User: How does an antibody grip a surface where small greasy patches lie among acidic and basic side chains? The target is an Hsp20/alpha crystallin family protein from Symbiobacterium.

Target: MTKGHHEPPAQRAGPPVDLVRRGDRLVLLASLPGVKPSDLRVSIVGDRQVLLEGTVAYRHPLPRENLSLNERTYGPFSRTVQLPLPVDAGAVAVSFQDGVLAVDMRVRAEAVRLSWQSKEVWGGDRPR

Starting antibody Fv: VH: EVQLVESGGGLVQPGGSLRLSCAASGFDIQYSSIHWVRQAPGKGLEWVASIFPAFGSISYADSVKGRFTISADTSKNTAYLQMNSLRAEDTAVYYCARGITRILPYWGQGTLVTVSS VL: DIQMTQSPSSLSASVGDRVTITCRASQSIDDYLAWYQQKPGKAPKLLIYSANNLNSGVPSRFSGSRSGTDFTLTISSLQPEDFATYYCQQGYSKRITFGQGTKVEIK

Predicted complex (target, then binder):
């Protein structure tokens, strides 16, 4: 057997992310190699959650069965990231460079709580 | 892991009502789209309705609009399809499915609804 | 709604045959096209997403392609477990729609 060991259930958790706080900004960084920007959707859900949805393509010309080690997760993904602080969904900057998504969010100074607010801050080319 | 289990199917008379349930596990339905797709005996797949609870987003196929209501109880991680004014052509296996970017990678096993005198 | 016209409605084939199923969208849907396999009494199973990407666990004998609004599912060498019904589905609109299906039967 030349194939390596893999952990299938753990690899379904969605893209790995970092959260960093810089003063009144909270920045989410997500590793999204192989994701077309048009296939990525990013939303702020409520005031404390970021939803990442997209697809990761397998593009190698040889069949997936030829992989002797498979640590990359391919296919549709969805990840919800809980934020430690409430954010203003109206004050979000999004960039996607070198396979890294950056979501830069202003921390809300004083929150007026609403039961449900959701805003797409990065969408694909498709109608909503 | 991700599982969807439909329940509530059965035999009902034309004009009757029935409520289907879709119990989800392995993900939080609040942050996902949930779809109902039906299949009449020997026929193809027909999308019926969808809900994305976090957005309050609901859509229906024209064939069921005004008669069916999709809803979700996120505290029970369960979606529902309330079917009213049932007709013989509503006879089908009803699947619930989890949508990711309008792709349906996860399906339940379905529940049969029979509308017959 | 976007209509998906699938052909043929059925076909008969032998193990080892190359099988081609087509699906045409009534408008541009970019590459937002999925293929599903369904066996009797079972839920559909996702085979292909984004027109030509194999879902995890799907054998490489399955492939998808796109030319404009025409999409093709190909099975390069049909196996006994591939006798099933196949559906295309557009994911361009939130009101998703399916083709009417293609039944692949043993000859």
């Amino acid at each position: 057997m030349t194939k390596g060991h893999h952990e299938p259930p753990a690899q379904r958790a969605g893209p790995p992310v970092d959260l960093v706080r810089r003063g009144d900004r909270l920045v989410l960084l997500a590793s999204l190699p192989g994701v077309k920007p048009s296939d990525l959707r990013v939303s702020i859900v409520g005031d404390r959650q970021v939803l990442l949805e997209g697809t990761v393509a397998y593009r190698h010309p040889l069949p997936r069965e030829n992989l002797s080690l498979n640590e990359r997760t391919y296919g549709p993904f969805s990840r919800t990231v809980q934020l430690p602080l409430p954010v203003d969904a109206g004050a979000v900057a999004v960039s996607f460079q070198d396979g890294v998504l950056a979501v830069d969010m202003r921390v809300r100074a004083e929150a007026v709580r609403l039961s449900w607010q959701s805003k797409e801050v990065w969408g694909g080319d498709r109608p909503r | 892991e991700v599982q969807l289990v439909e329940s509530g199917g059965g035999l009902v008379q034309p004009g009757g009502s029935l409520r289907l349930s879709c119990a989800a596990s392995g993900f939080d339905i609040q942050y996902s789209s949930i779809h109902w797709v039906r299949q009449a005996p020997g026929k193809g797949l027909e999308w019926v309705a969808s809900i994305f609870p976090a957005f309050g987003s609901i859509s229906y196929a024209d064939s069921v609009k005004g008669r069916f209501t999709i809803s979700a109880d996120t505290s029970k991680n369960t979606a529902y399809l309330q079917m009213n004014s049932l007709r013989a052509e509503d006879t089908a296996v009803y699947y619930c499915a989890r949508g990711i970017t309008r792709i349906l990678p996860y399906w339940g096993q379905g529940t049969l609804v029979t509308v017959s005198s | 709604d976007i209509q998906m016209t699938q052909s043929p409605s059925s076909l008969s084939a032998s193990v080892g045959d190359r099988v081609t199923i087509t699906c045409r969208a009534s408008q541009s849907i970019d590459d937002y096209l999925a293929w599903y396999q369904q066996k009797p009494g079972k839920a559909p199973k996702l085979l292909i997403y984004s027109a030509n990407n194999l879902n995890s666990g799907v054998p490489s004998r399955f492939s998808g392609s796109r030319s404009g609004t025409d999409f093709t599912l190909t099975i390069s060498s049909l196996q006994p477990e591939d006798f099933a019904t196949y559906y295309c589905q557009q994911g361009y609109s939130k009101r998703i729609t399916f083709g009417q299906g293609t039944k692949v039967e043993i000859k």

Expert: It must cover the nonpolar patches without stranding nearby charges. Every structure and binding verdict here comes from computation, not measurement. Numbering is sequential along each chain; antibody residues are marked heavy-chain or light-chain, and the rest are the target's. The parent is the best design so far.

User: Heavy-chain Ala54 rests against Val45, and its backbone hydrogen-bonds to Ser118. Does A54P reduce the antibody's hold?

Expert: Yes, the predicted hold is reduced. Proline keeps both contacts, but hydrogen bonds to Arg126 and Pro127 disappear elsewhere. Its rigid ring may subtly reseat the antibody.

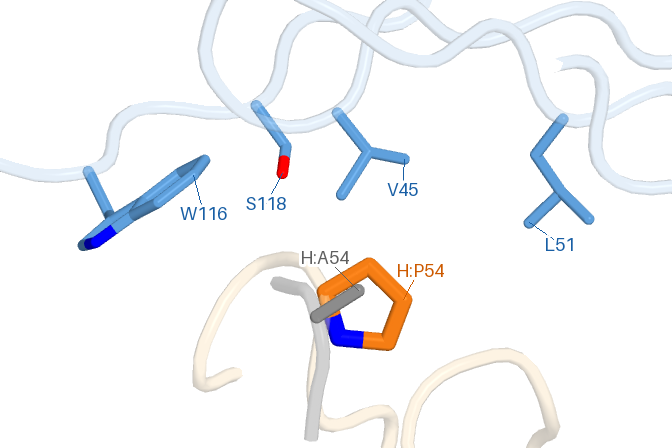
Heavy-chain A54P near Val45 and Ser118, with the old side chain gray, the new one orange and target residues blue. Here and below, any dashes link polar atoms that lie close in one sampled model; the text goes by what most predictions agree on, which may be fewer bonds.

User: Heavy-chain Gln30 lies against Trp116; light-chain Tyr32 meets Arg126 and hydrogen-bonds to Ser38's backbone. What's the effect of heavy-chain Q30R with light-chain Y32K?

Expert: Strongly negative, as predicted. The mutant has no reliable modelled pose, so no contacts can explain it.

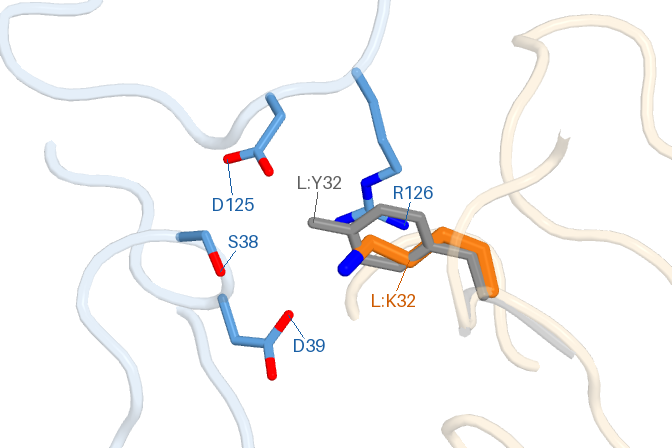
Light-chain Y32K laid onto the parent's pose, near Ser38, Asp39 and Arg126.

User: Heavy-chain Thr101 touches Glu53 and Gly54, with a backbone hydrogen bond to Arg126. Would T101M compromise the hold?

Expert: Unlikely; it is predicted to tighten, making this the parent. Methionine gives up that bond but adds packing on Asp39 and Arg41, while heavy-chain Arg102 no longer crowds the like-charged Arg41. A long, flexible side chain probably covers this stretch better.

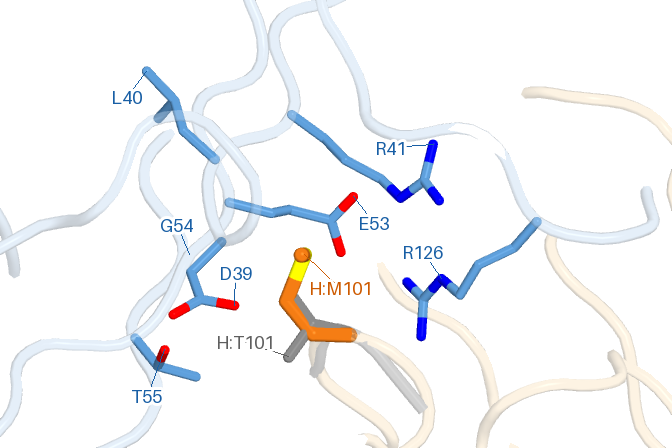
Heavy-chain T101M among Asp39, Arg41, Glu53 and Gly54.

User: Heavy-chain Pro105 sits on Pro76, and light-chain Leu54's backbone bonds to Arg64. Is heavy-chain P105N with light-chain L54I bad news?

Expert: No, the prediction is neutral, and the parent stays. Both replacements only graze those partners. New packing of heavy-chain Phe55 on Leu51 may compensate.

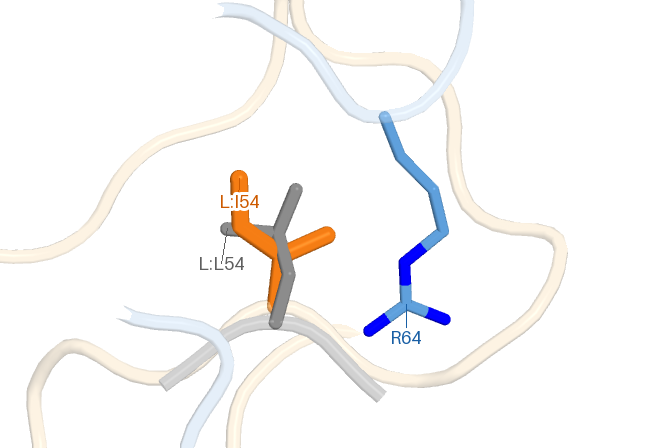
Light-chain L54I beside Arg64.

User: In this parent, heavy-chain Gln30 just brushes Trp116 and light-chain Tyr32 leans on Arg126. Does heavy-chain Q30R with light-chain Y32K weaken the hold here?

Expert: No, the predicted hold becomes firmer, and both carry forward. The arginine packs on Trp116 and the lysine forms a salt bridge with Asp39; either could help. This pair fared badly before heavy-chain Met101 arrived, so its value apparently depends on context.

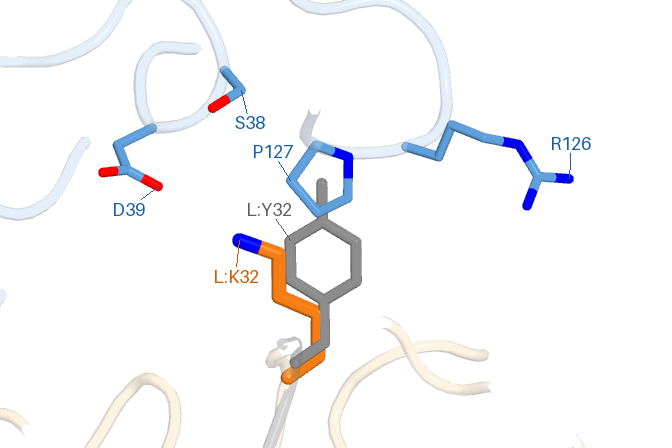
Light-chain Y32K near Asp39 and Arg126.

User: Heavy-chain Tyr31 covers Val45, Gln49 and Thr80, hydrogen-bonding to Gln49. Light-chain Asn55's backbone bonds to Arg64; heavy-chain Gly99 and light-chain Lys94 lack steady contacts. What's the effect of heavy-chain Y31T and G99A with light-chain N55L and K94S?

Expert: Positive in the prediction, so all four join the parent. Threonine keeps Val45 and hydrogen-bonds to Thr80; the other replacements make glancing contact at most. Heavy-chain Arg30 trades Trp116 for a bond to Gln49, and heavy-chain Phe52 and Phe55 gain Arg128. The smaller threonine may make room, but no swap can be credited alone.

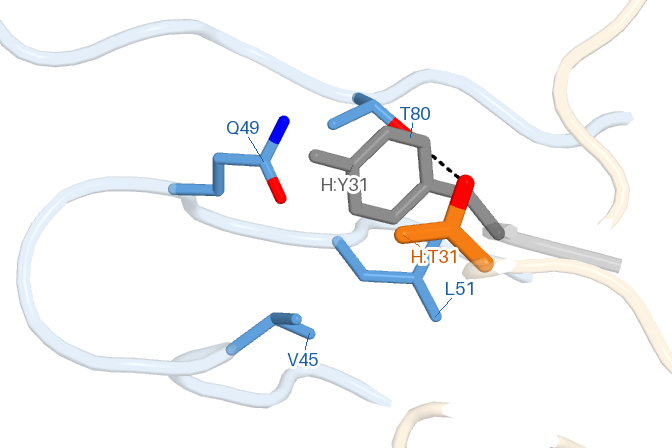
Heavy-chain Y31T near Val45, Gln49 and Thr80.

User: Light-chain Gly91 has no lasting contact now. Would G91T compromise binding?

Expert: Unlikely; predicted binding stays about level, and the parent stands. Threonine only skims Arg126, while light-chain Tyr92 loses its bond there. Packing gained elsewhere may offset the losses.

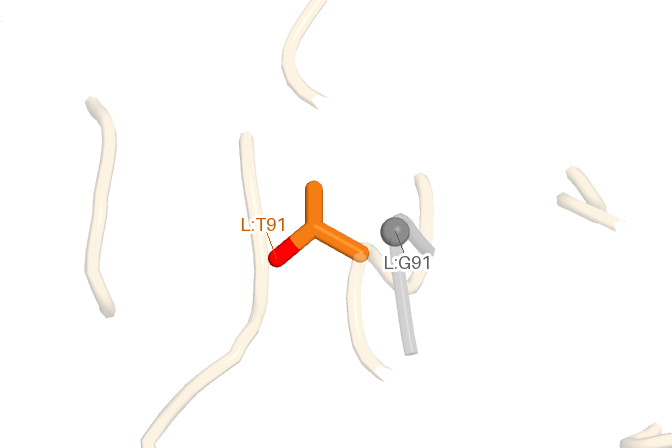
Light-chain G91T, with no target residue close enough to draw.

User: Heavy-chain Phe55 contacts Ser43, Ser118 and Arg128. Heavy-chain Arg102 bonds to Pro127's backbone but sits near positive Arg41 and Arg126. Is F55Y with R102L bad news?

Expert: Yes, predicted binding suffers. Tyrosine hydrogen-bonds to Ser43 but loses Arg128, and leucine finds no steady partner. The pose shifts and light-chain Tyr92 releases Arg126, so the new bond probably cannot repay the disruption.

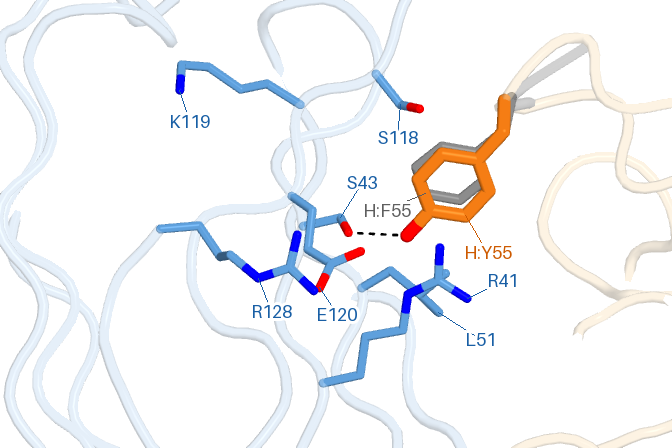
Heavy-chain F55Y near Ser43, Ser118 and Arg128.

User: Heavy-chain Ile100 lies across Pro76, Phe77 and Ser78, and heavy-chain Pro105 meets Pro76. Light-chain Leu54 and Tyr92 make backbone bonds to Arg64 and Arg126, respectively. Do heavy-chain I100F and P105V with light-chain L54A and Y92R reduce the hold?

Expert: Yes, the computed hold weakens. The first three keep their partners, valine adds Pro9, and the arginine exchanges Arg126 for a salt bridge with Asp125. Heavy-chain Phe52 and Phe55 both lose Arg128, which may outweigh those gains.

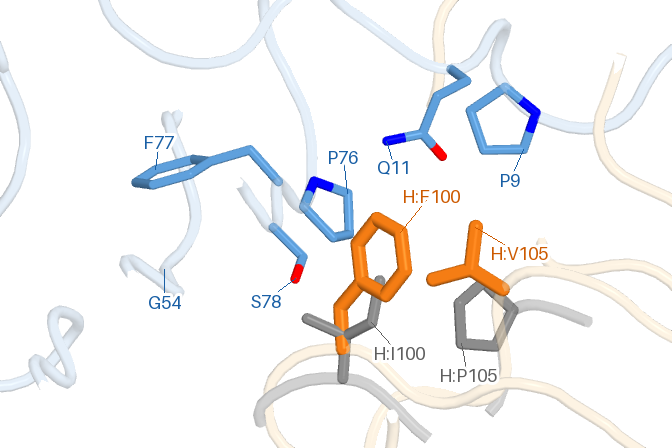
Heavy-chain I100F and P105V near Pro9, Pro76, Phe77 and Ser78.

User: Heavy-chain Thr31 holds Val45 and Thr80, and heavy-chain Phe55 meets Ser43, Ser118 and Arg128. Heavy-chain Arg98 grazes Ser78; light-chain Leu55 grazes Arg64 and Pro76. What's the effect of heavy-chain T31R, F55A and R98F with light-chain L55F?

Expert: Sharply negative, by prediction. The pose moves, with the new arginine reaching Leu51 and Ser78. Alanine scarcely touches the target, heavy-chain Phe98 has no stable contact, and light-chain Phe55 meets Ala10 and Pro76. Lost aromatic packing is one plausible cause, despite new salt bridges elsewhere.

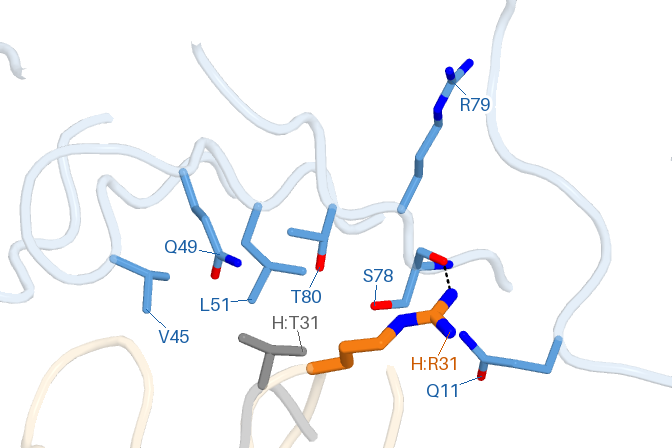
Heavy-chain T31R near Val45, Leu51, Ser78 and Thr80.

User: Light-chain Ser56 lightly touches Arg64. Would S56F compromise the hold?

Expert: Unlikely; the modelled hold hardly changes, so the parent remains. The ring packs on His6 and Arg64, but contacts with Glu53 and Glu65 lapse elsewhere, perhaps cancelling the gain.

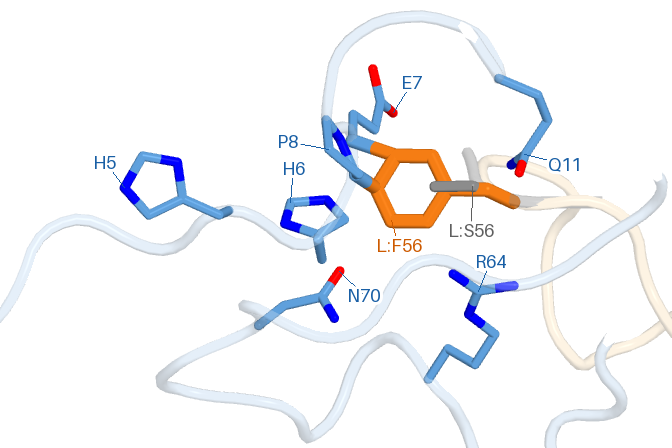
Light-chain S56F near His6 and Arg64.

User: Back to heavy-chain Ile100, on Pro76, Phe77 and Ser78. Is I100Y alone bad news?

Expert: Yes, predicted binding falls steeply. Tyrosine touches the same three residues, yet heavy-chain Phe52 and Phe55 lose Arg128 and heavy-chain Met101 loses Thr55. As may happen with phenylalanine, a ring here seems to disturb packing elsewhere.

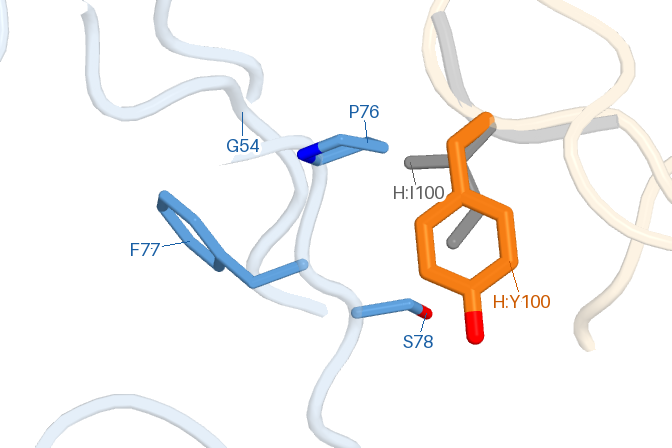
Heavy-chain I100Y against Pro76, Phe77 and Ser78.

User: Heavy-chain Arg102 still bonds to Pro127 near Arg41 and Arg126. Does R102G reduce the hold?

Expert: No, the predicted hold is essentially unaffected, and the parent is kept. Glycine makes no steady contact, so relieved repulsion may balance the lost bond. That casts suspicion on the earlier heavy-chain F55Y, though leucine could behave differently from glycine.

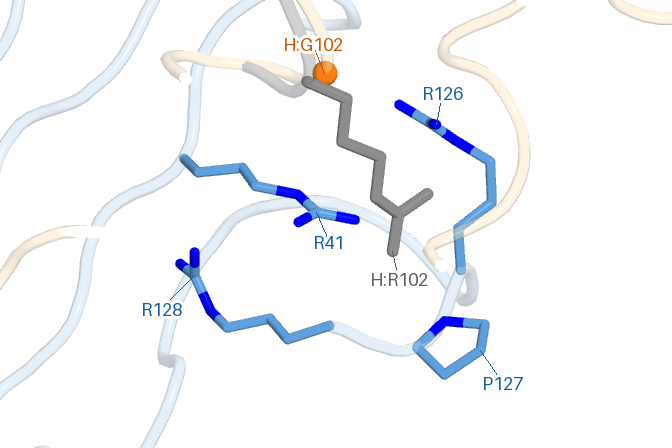
Heavy-chain R102G near Arg41, Arg126 and Pro127.

User: Heavy-chain Phe55 and Ile100 keep the contacts described; light-chain Lys32 pairs with Asp39, and light-chain Gly91 has no steady partner. What's the effect of heavy-chain F55W and I100V with light-chain K32R and G91A?

Expert: Heavily negative in the model. Valine keeps its partners, arginine keeps the salt bridge and packs on Arg126, and alanine brushes Arg126. Both tryptophan and heavy-chain Phe52 miss Arg128, suggesting poorer fit, though the blame cannot be assigned.

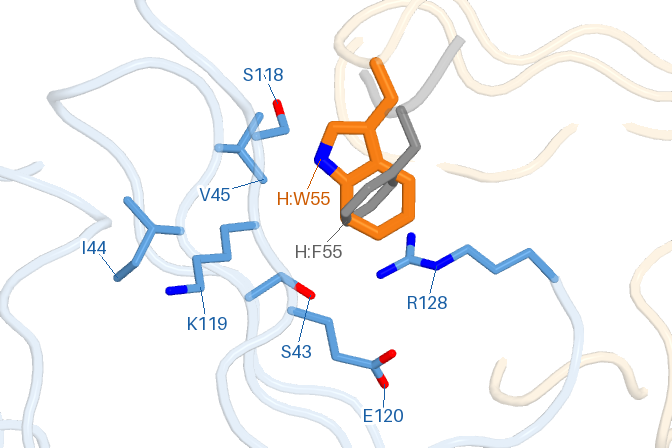
Heavy-chain F55W near Ser43, Ser118 and Arg128.

User: Heavy-chain Pro53 makes no consistent contact. Would P53V compromise binding?

Expert: Unlikely; expected binding is about the same, and the parent stays. Valine makes none either, which probably explains the tolerance.

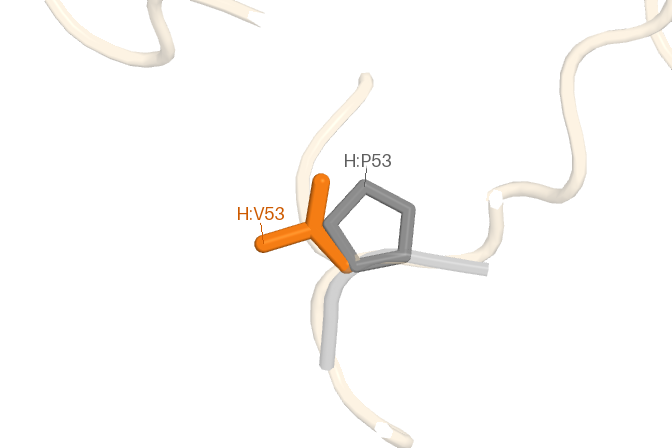
Heavy-chain P53V, with no target residue near enough to show.

User: Which design comes out best, and what does this target want?

Expert: The one with heavy-chain Q30R, Y31T, G99A and T101M plus light-chain Y32K, N55L and K94S. It is predicted to bind far better than the start, with a confidently modelled interface.

Final design: VH: EVQLVESGGGLVQPGGSLRLSCAASGFDIRTSSIHWVRQAPGKGLEWVASIFPAFGSISYADSVKGRFTISADTSKNTAYLQMNSLRAEDTAVYYCARAIMRILPYWGQGTLVTVSS VL: DIQMTQSPSSLSASVGDRVTITCRASQSIDDKLAWYQQKPGKAPKLLIYSANNLLSGVPSRFSGSRSGTDFTLTISSLQPEDFATYYCQQGYSSRITFGQGTKVEIK

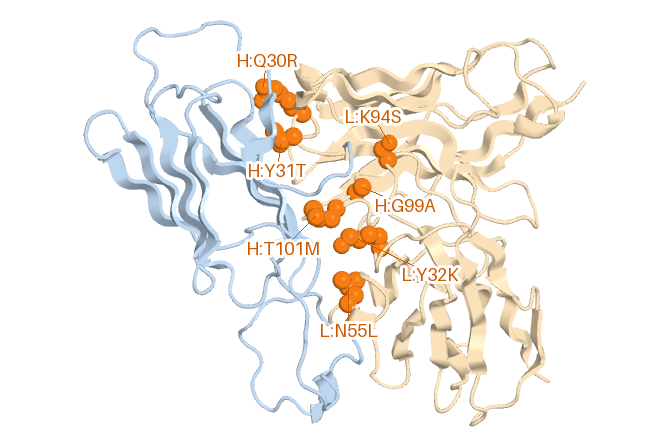
The whole final complex, target pale blue and antibody pale orange, with changed side chains as orange spheres.

The predictions favor a nonpolar heavy-chain core: Ile100 across Pro76 to Ser78, flexible Met101 spanning Asp39, Arg41 and Glu53 to Thr55, and Phe52 and Phe55 against Arg128. Around it they favor polar partners, though these arrived in groups: heavy-chain Arg30 for Gln49, small heavy-chain Thr31 for Thr80, and positive light-chain Lys32 for Asp39. Light-chain Tyr49, never varied, covers Gly75 and Pro76, while light-chain Tyr92 holds Arg126.

They disfavor proline at heavy-chain 54 and tyrosine at heavy-chain 100. Every mutant replacing heavy-chain Phe55 or Ile100 has weaker predicted binding, although most carry other swaps, and losing packing on Arg128 is a recurring warning sign.